An arginine projected from a helix of the target, a PIN domain-containing protein from a Candidatus Bathyarchaeota archaeon, placing a positive charge beside a hydrophobic patch. An 83-residue minibinder was mutated against this site, with the best design so far serving each time as the parent sequence. All structures and binding outcomes were computed predictions, not measurements.

Target sequence: MSLVIDASILVDIFAPREGTRRKLAIELLRLARGKPKYAPNLLLIELAGVISRYDADLARLAIDYARKNMVLLDEATIFFSCLDIALKTGCRAADAYYIAAAELTKSTLISNDRTQVENARRAGIRAYYLVEEHDTVFKRLKSR

Starting binder: KKKLKEKKKKIKKKANKEMEKVKKELDGSGGGPEVKKILEEVQEYMKLIDEDDDDDEDDIILNEYILKMGIQIAKVDLRRKKQ

Folding the sequences together gives this model.
Amino acid sequence: MSLVIDASILVDIFAPREGTRRKLAIELLRLARGKPKYAPNLLLIELAGVISRYDADLARLAIDYARKNMVLLDEATIFFSCLDIALKTGCRAADAYYIAAAELTKSTLISNDRTQVENARRAGIRAYYLVEEHDTVFKRLKSR
Amino acid sequence: KKKLKEKKKKIKKKANKEMEKVKKELDGSGGGPEVKKILEEVQEYMKLIDEDDDDDEDDIILNEYILKMGIQIAKVDLRRKKQ
């Protein structure tokens, strides 16, 4: 099982967040070891924007993790899939990027953004809201 | 497997050195309970790392980022209290 991981998951790890959310996000990455983790390049900009408000060095650490431990899809690969998804679903632009990444890689999308998960499901993508559905996600990761 | 164990020890040793520097600054500055909570969280992660014998390189890499994150949060919180 390959995953698409969105910015909310890495923000929960690398920003000063409530500890329960951080533990869930870390457990996700531990259980996903050896499995491909995808995202659009947009992820890097989102991490920079959110985390640097607190500390630029933490933002750089999160970006370094993503660049070295994930497969980031560039604009040339993803743009027309994003456009098609936005036309079909009316989702937010960032949602279209993550949904397109999941579609192109045949991956499951994991996010702590409920709206993104709902939009992904309307687009036919297997998606989970980690905060509430972590038991299902972790069971699926452990089985393969 | 011995190489992974040595990497793990090296990461923990470096993290402990950085934690001791933060603790020393905390004592000198009168830092608050939030820095102490973050440092306790980092120690919990180090304990979990020791308890897992199914190490692979991906786990060790992730653990290094987690330790660096916790130490950096503690440093940032300490600096903000000095201001």
């Amino acid at each position: 099982m390959s995953l698409v991981i969105d910015a909310s998951i890495l923000v929960d790890i690398f920003a000063p967040r409530e500890g329960t959310r951080r533990k869930l996000a870390i457990e996700l990455l531990r259980l996903a070891r050896g499995k491909p983790k995808y995202a659009p390049n947009l992820l890097l900009i989102e991490l920079a924007g959110v985390i640097s408000r607190y500390d630029a060095d933490l933002a750089r650490l999160a970006i370094d993790y993503a660049r070295k431990n994930m497969v980031l899809l560039d604009e040339a690969t993803i743009f027309f899939s994003c456009l098609d998804i936005a036309l079909k679903t009316g989702c937010r632009a960032a949602d279209a990027y993550y949904i397109a990444a999941a579609e192109l890689t045949k991956s499951t999308l994991i996010s702590n953004d409920r709206t993104q998960v709902e939009n992904a499901r309307r687009a036919g993508i297997r998606a989970y809201y980690l905060v509430e559905e972590h038991d299902t996600v972790f069971k699926r990761l452990k089985s393969r | 497997k011995k190489k992974l164990k040595e990497k793990k020890k090296k990461i923990k040793k470096k993290a402990n050195k950085e934690m001791e520097k933060v603790k020393k600054e905390l004592d000198g500055s009168g830092g608050g309970p939030e820095v102490k909570k973050i440092l306790e969280e980092v120690q919990e992660y180090m304990k979990l790392i020791d308890e897992d014998d199914d190490d692979d390189e991906d786990d060790i890499i992730l653990n290094e980022y987690i330790l660096k994150m916790g130490i950096q949060i503690a440093k940032v919180d300490l600096r903000r209290k000095k201001q």

The binder's third helix lay across the site. Its early turns met that arginine, target Arg30, and nearby Arg33; its middle covered target Phe14, Leu58 and Leu61; and its end reached target Tyr54 and Asp55.

According to the structural model, D50K/N63D increased binding to the target. Binder Asn63 had hydrogen-bonded to target Arg30, and the similarly sized but negative aspartate formed a salt bridge instead. Position 50, in the binder's second helix, made no steady contact, so the bridge was the likelier cause, although the mutations were not separated. Both were carried forward.

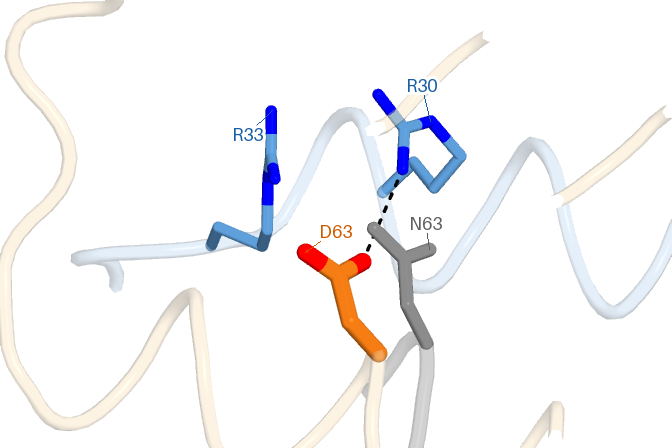
N63D beside target Arg30 and Arg33, with the old side chain gray, the new one orange and target residues blue. Throughout, dashed lines are the polar contacts of just the one model drawn; a bond that most other predictions lack is treated as absent in the text.

Introducing I73M brought an improvement in predicted binding. Binder Ile73 had rested against target Leu58, and methionine kept that contact while also reaching target Ala15 and Arg22. Its longer, flexible chain probably filled the space better, even though binder Glu41 lost its salt bridge to Arg22. This mutant became the parent sequence.

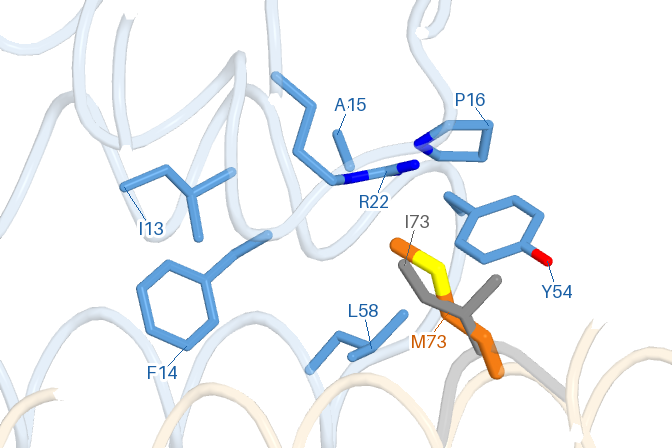
I73M among target Phe14, Ala15, Arg22 and Leu58.

Predicted binding after I61Y deteriorated. Binder Ile61, early in the third helix, had packed against target Tyr65, whereas the larger ring lay against target Lys68 and Asn69. Binder Asp58 also lost its hold on target Arg33 and Gly34, suggesting that the bulk disturbed this end of the helix. The parent sequence was kept.

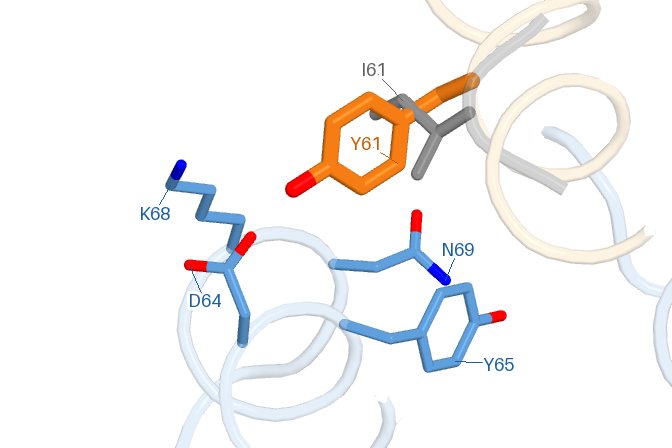
I61Y near target Tyr65, Lys68 and Asn69.

In the model, D59Q/L62Y sharply decreased binding. Neutral Gln59 still touched target Arg33 but gave up the salt bridges that binder Asp59 had made to both arginines. Binder Tyr62 retained the leucine's contacts and added a hydrogen bond to the backbone of target Ile26. Lost charge, added bulk or both may have been responsible, and neither mutation was retained.

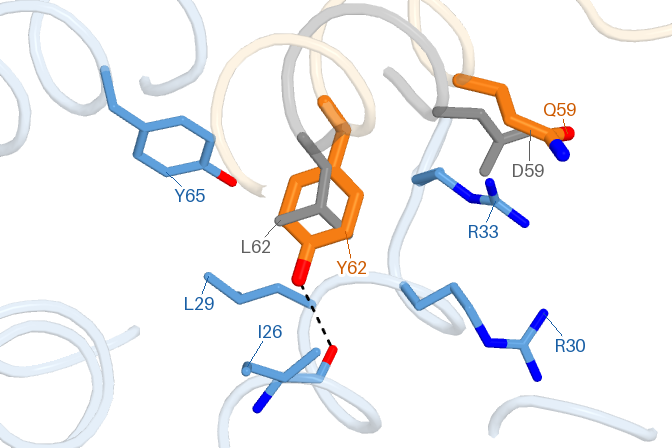
D59Q/L62Y with target Ile26, Leu29, Arg30, Arg33 and Tyr65.

Introducing M69L produced a steep decline in predicted binding. Midway along the helix, binder Met69 had spanned target Phe14 and Leu58; leucine touched target Ile13 and Phe14 instead. Binder Asp59 also lost its bridge to target Arg30, so the branched side chain may have altered how the helix sat. The mutant was set aside.

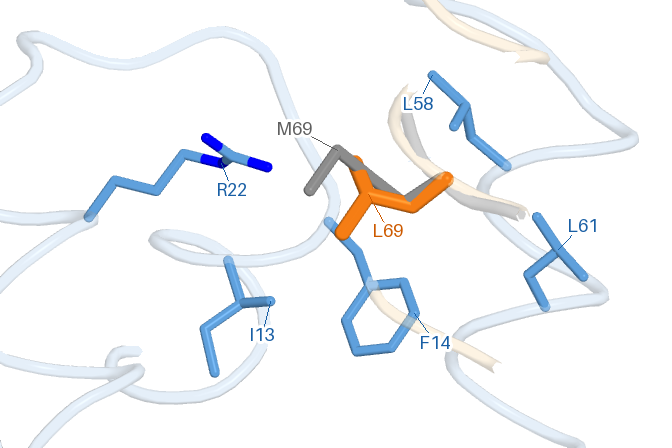
M69L beside target Ile13, Phe14 and Leu58.

Modelled binding after Y45Q/D59G/I61A/V76L deteriorated greatly. Binder Gln45 preserved a hydrogen bond to target Arg30, but Gly59 had no charge to offer the arginines, and Ala61 no longer reached target Tyr65. Binder Leu76 traded target Tyr54 for Pro16. Glycine also tends to destabilize helices, but no single mutation could be blamed, and all were dropped.

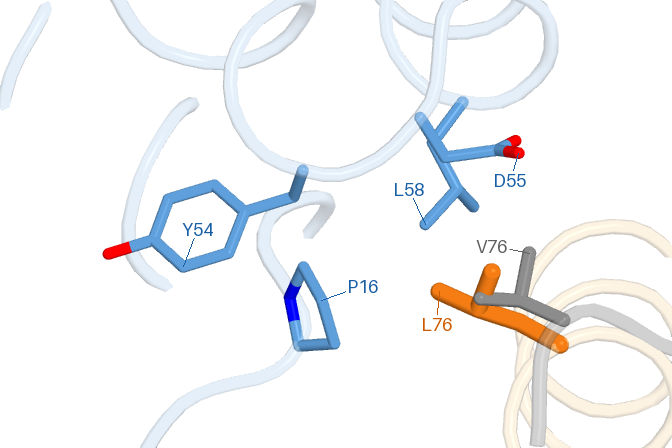
V76L near target Pro16, Tyr54, Asp55 and Leu58.

According to the model, L62N decreased binding. Binder Leu62 had nestled against target Leu29, Arg30 and Tyr65, while asparagine hydrogen-bonded to target Tyr65 and, through backbone, Asn69. The binder shifted on the target, and these neutral hydrogen bonds apparently did not repay the lost packing. Leucine was retained.

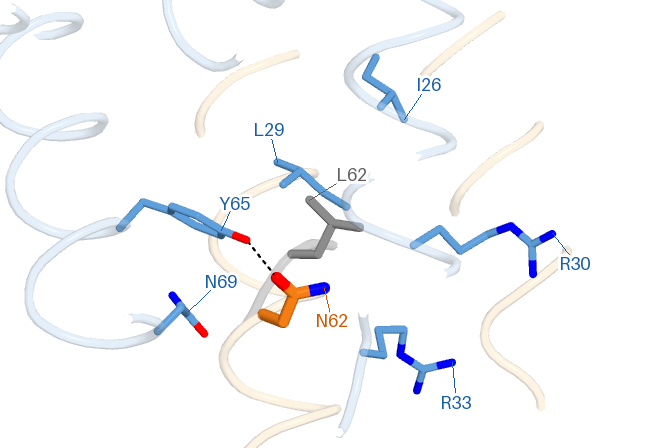
L62N with target Leu29, Arg30, Tyr65 and Asn69.

Introducing L48F gave no appreciable shift in predicted binding. Neither side chain at this position in the binder's second helix made steady contact with the target, so the ring presumably had little to engage. The parent sequence stayed unchanged.

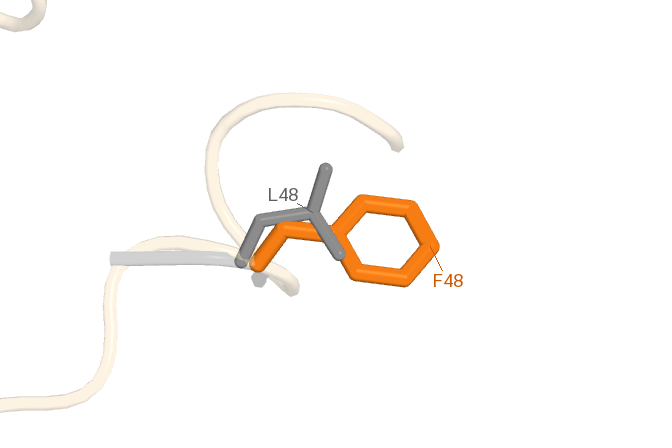
L48F, with no target residue close enough to be drawn.

Computed binding after I61L/Y65F deteriorated. Binder Tyr65 had packed broadly and hydrogen-bonded to target Lys68. Phenylalanine, lacking the hydroxyl, lost that bond and the contacts with target Phe14 and Asp64, settling on target Leu61, Ala62 and Tyr65. Binder Leu61 extended to target Lys68 and Asn69. Either change could have contributed, and both were discarded.

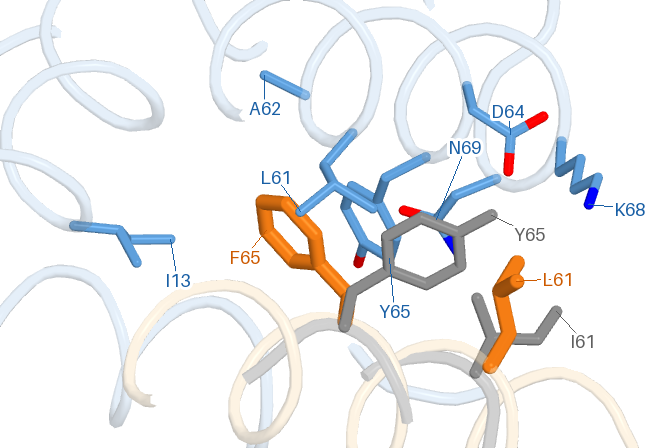
I61L/Y65F beside target Leu61, Asp64, Tyr65, Lys68 and Asn69.

The model indicated that I66H/Q72V/R79F/R80K greatly decreased binding. In the parent sequence, binder Ile66 had packed against target Ile26, Gln72 and Arg79 had made polar bonds to target Asp55, and Arg80 had held target Tyr54. Valine and phenylalanine could not supply those polar bonds, but the mutant could not be placed reliably, leaving its contacts unknown. It was not kept.

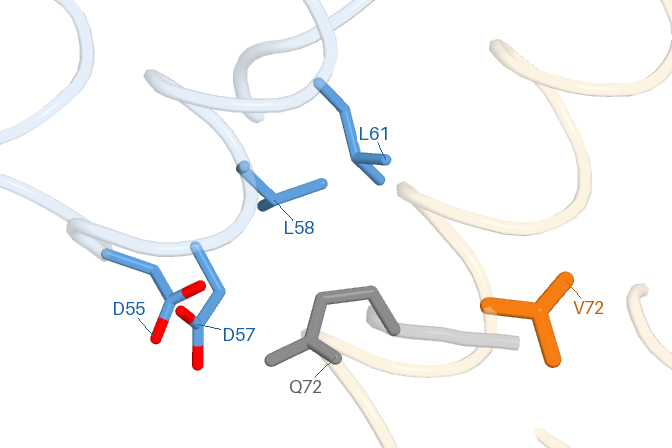
Q72V, laid onto the earlier design's pose, near target Asp55, Asp57 and Leu58.

Introducing D58E/D63T/M73A/R79N led to a large decline in predicted binding. Binder Glu58 reproduced the aspartate's contacts, but Thr63 and Asn79 lost salt bridges to target Arg30 and Asp55, respectively. Binder Ala73 only grazed target Pro16 and Leu58. Losses spread along the helix probably added up, and the parent sequence stood.

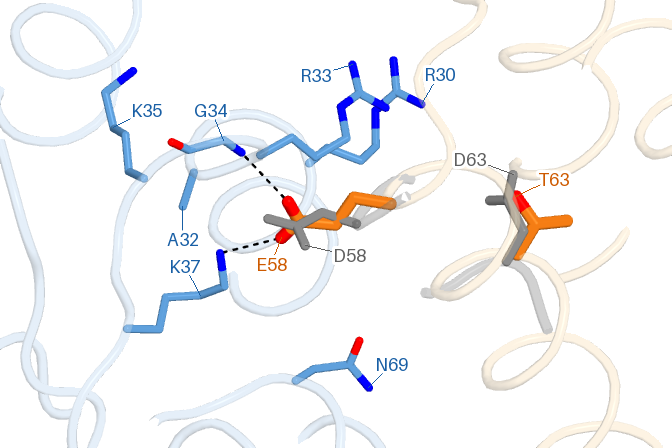
D58E/D63T with target Arg30, Arg33, Gly34 and Lys37.

Predicted binding after D58P/D63L deteriorated severely. Binder Pro58 stayed against target Arg33 but lost the hydrogen bond to the backbone of target Gly34 and the salt bridge to target Lys37. Binder Leu63 no longer engaged target Arg30. Removing both carboxylates from this basic surface was a plausible cause, and the mutant was dropped.

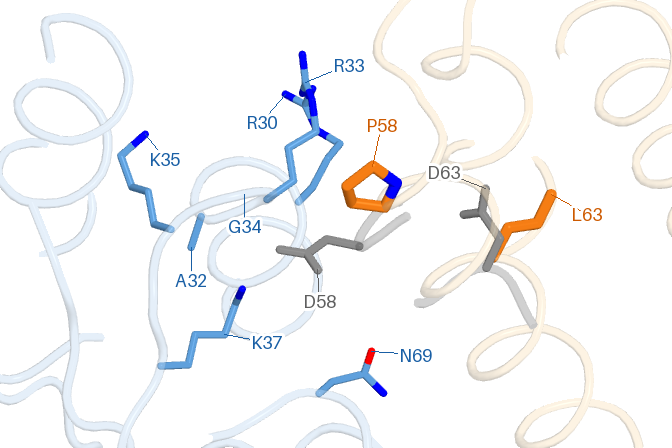
D58P/D63L near target Arg30, Arg33, Gly34 and Lys37.

According to the structural model, K12L/D55L/M69A/D77E increased binding. Binder Glu77, longer than the aspartate it replaced, packed against and hydrogen-bonded to target Tyr54. Binder Ala69 kept contact with target Phe14 and, like leucine earlier, lost target Leu58, suggesting that leucine's shape had mattered more than that loss. Binder Leu12 and Leu55 made no steady contact, but Asp52 and Asp54, in the same loop as Leu55, gained salt bridges to target Arg30 and Arg33. The credit could not be divided, and all four mutations entered the parent sequence.

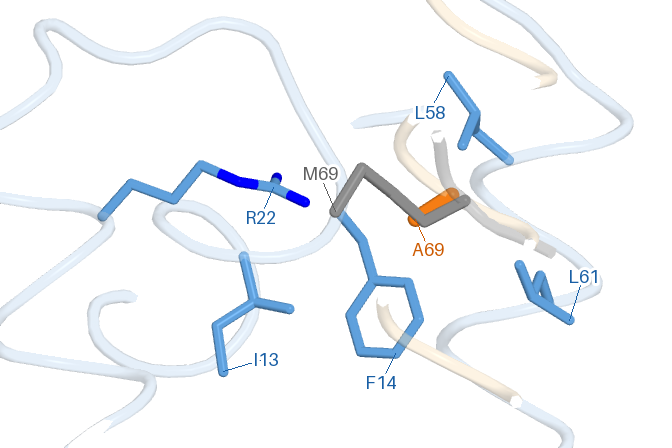
M69A among target Ile13, Phe14, Leu58 and Leu61.

Introducing L26S/L62D/Y65I/M73Q yielded essentially no shift in predicted binding. Binder Asp62 left target Leu29 and Arg30 but, unlike asparagine, formed a salt bridge to target Lys68. Binder Ile65 kept hydrophobic packing while losing target Asp64, Gln73 hydrogen-bonded to the backbone of target Ile13 and Phe14, and Ser26 made no steady contact. Gains and losses seemingly balanced, and the mutant was not adopted.

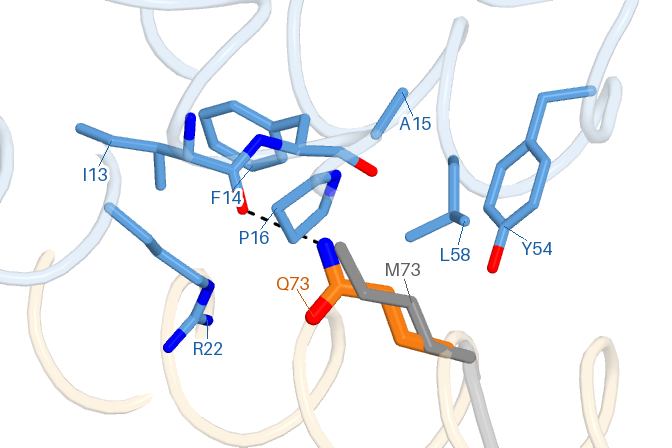
M73Q beside target Ile13, Phe14, Pro16 and Leu58.

Modelled binding after Y65L/R79P deteriorated markedly. Binder Leu65 touched only target Tyr65, giving up target Phe14, Leu61 and Asp64. Binder Arg79 had by then only brushed target Asp55, so any harm from proline more likely came from distorting the helix. The two effects were not separated, and neither mutation was kept.

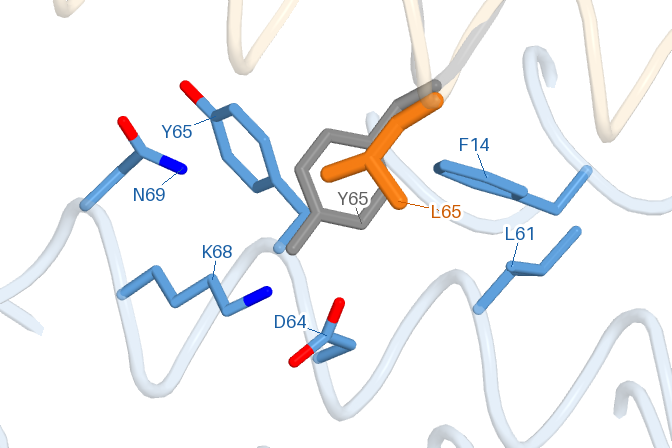
Y65L with target Phe14, Leu61, Asp64 and Tyr65.

In the model, K10R/V42T/D59T/D63N left binding about the same. Binder positions 10 and 42 made no steady contact, while Thr59 and Asn63 gave up the salt bridges to target Arg30 and Arg33. The changed contacts did not explain this tolerance, although binder Asp52 and Asp54 may now have satisfied the same arginines. The parent sequence was retained.

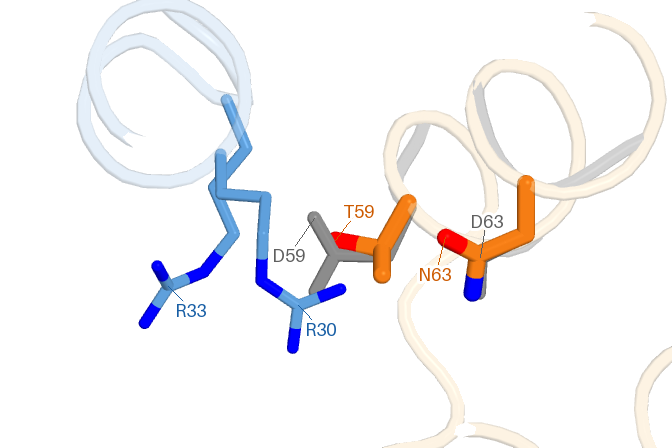
D59T/D63N beside target Arg30 and Arg33.

The best design overall therefore carried K12L/D50K/D55L/N63D/M69A/I73M/D77E. It was predicted to bind far better than the starting binder, with a confidently modelled interface.

Final binder: KKKLKEKKKKILKKANKEMEKVKKELDGSGGGPEVKKILEEVQEYMKLIKEDDDLDEDDIILDEYILKAGIQMAKVELRRKKQ

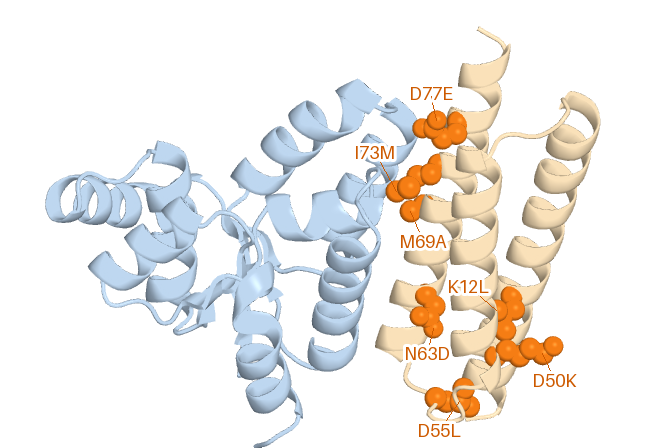
The final complex, with the target pale blue, the binder pale orange and side chains that differ from the start as orange spheres.

The predictions favored a helix with an acidic start, a hydrophobic middle and a polar end. Binder aspartates at 52, 54, 58, 59 and 63 faced the basic region around target Arg30 and Arg33, and those at 59 and 63 appeared dispensable only once the loop had formed its own bridges. In the middle, the favored binder residues were Ile61, Leu62, Ile66, a broadly packing Tyr65, a small Ala69 and a long Met73 reaching target Phe14, Ala15 and Leu58, although Asp62, Ile65 and Gln73 were tolerated together. At the end, binder Gln72, Val76, Glu77 and Arg80 combined hydrogen bonds and packing around target Tyr54 and Asp55.

The predictions disfavored tyrosine at binder position 61, asparagine at 62 and leucine at 69, each tested alone. Less certainly, since these came in combination, they argued against proline or glycine in the third helix, alanine at 73, and removing charged or polar contacts without supplying replacements.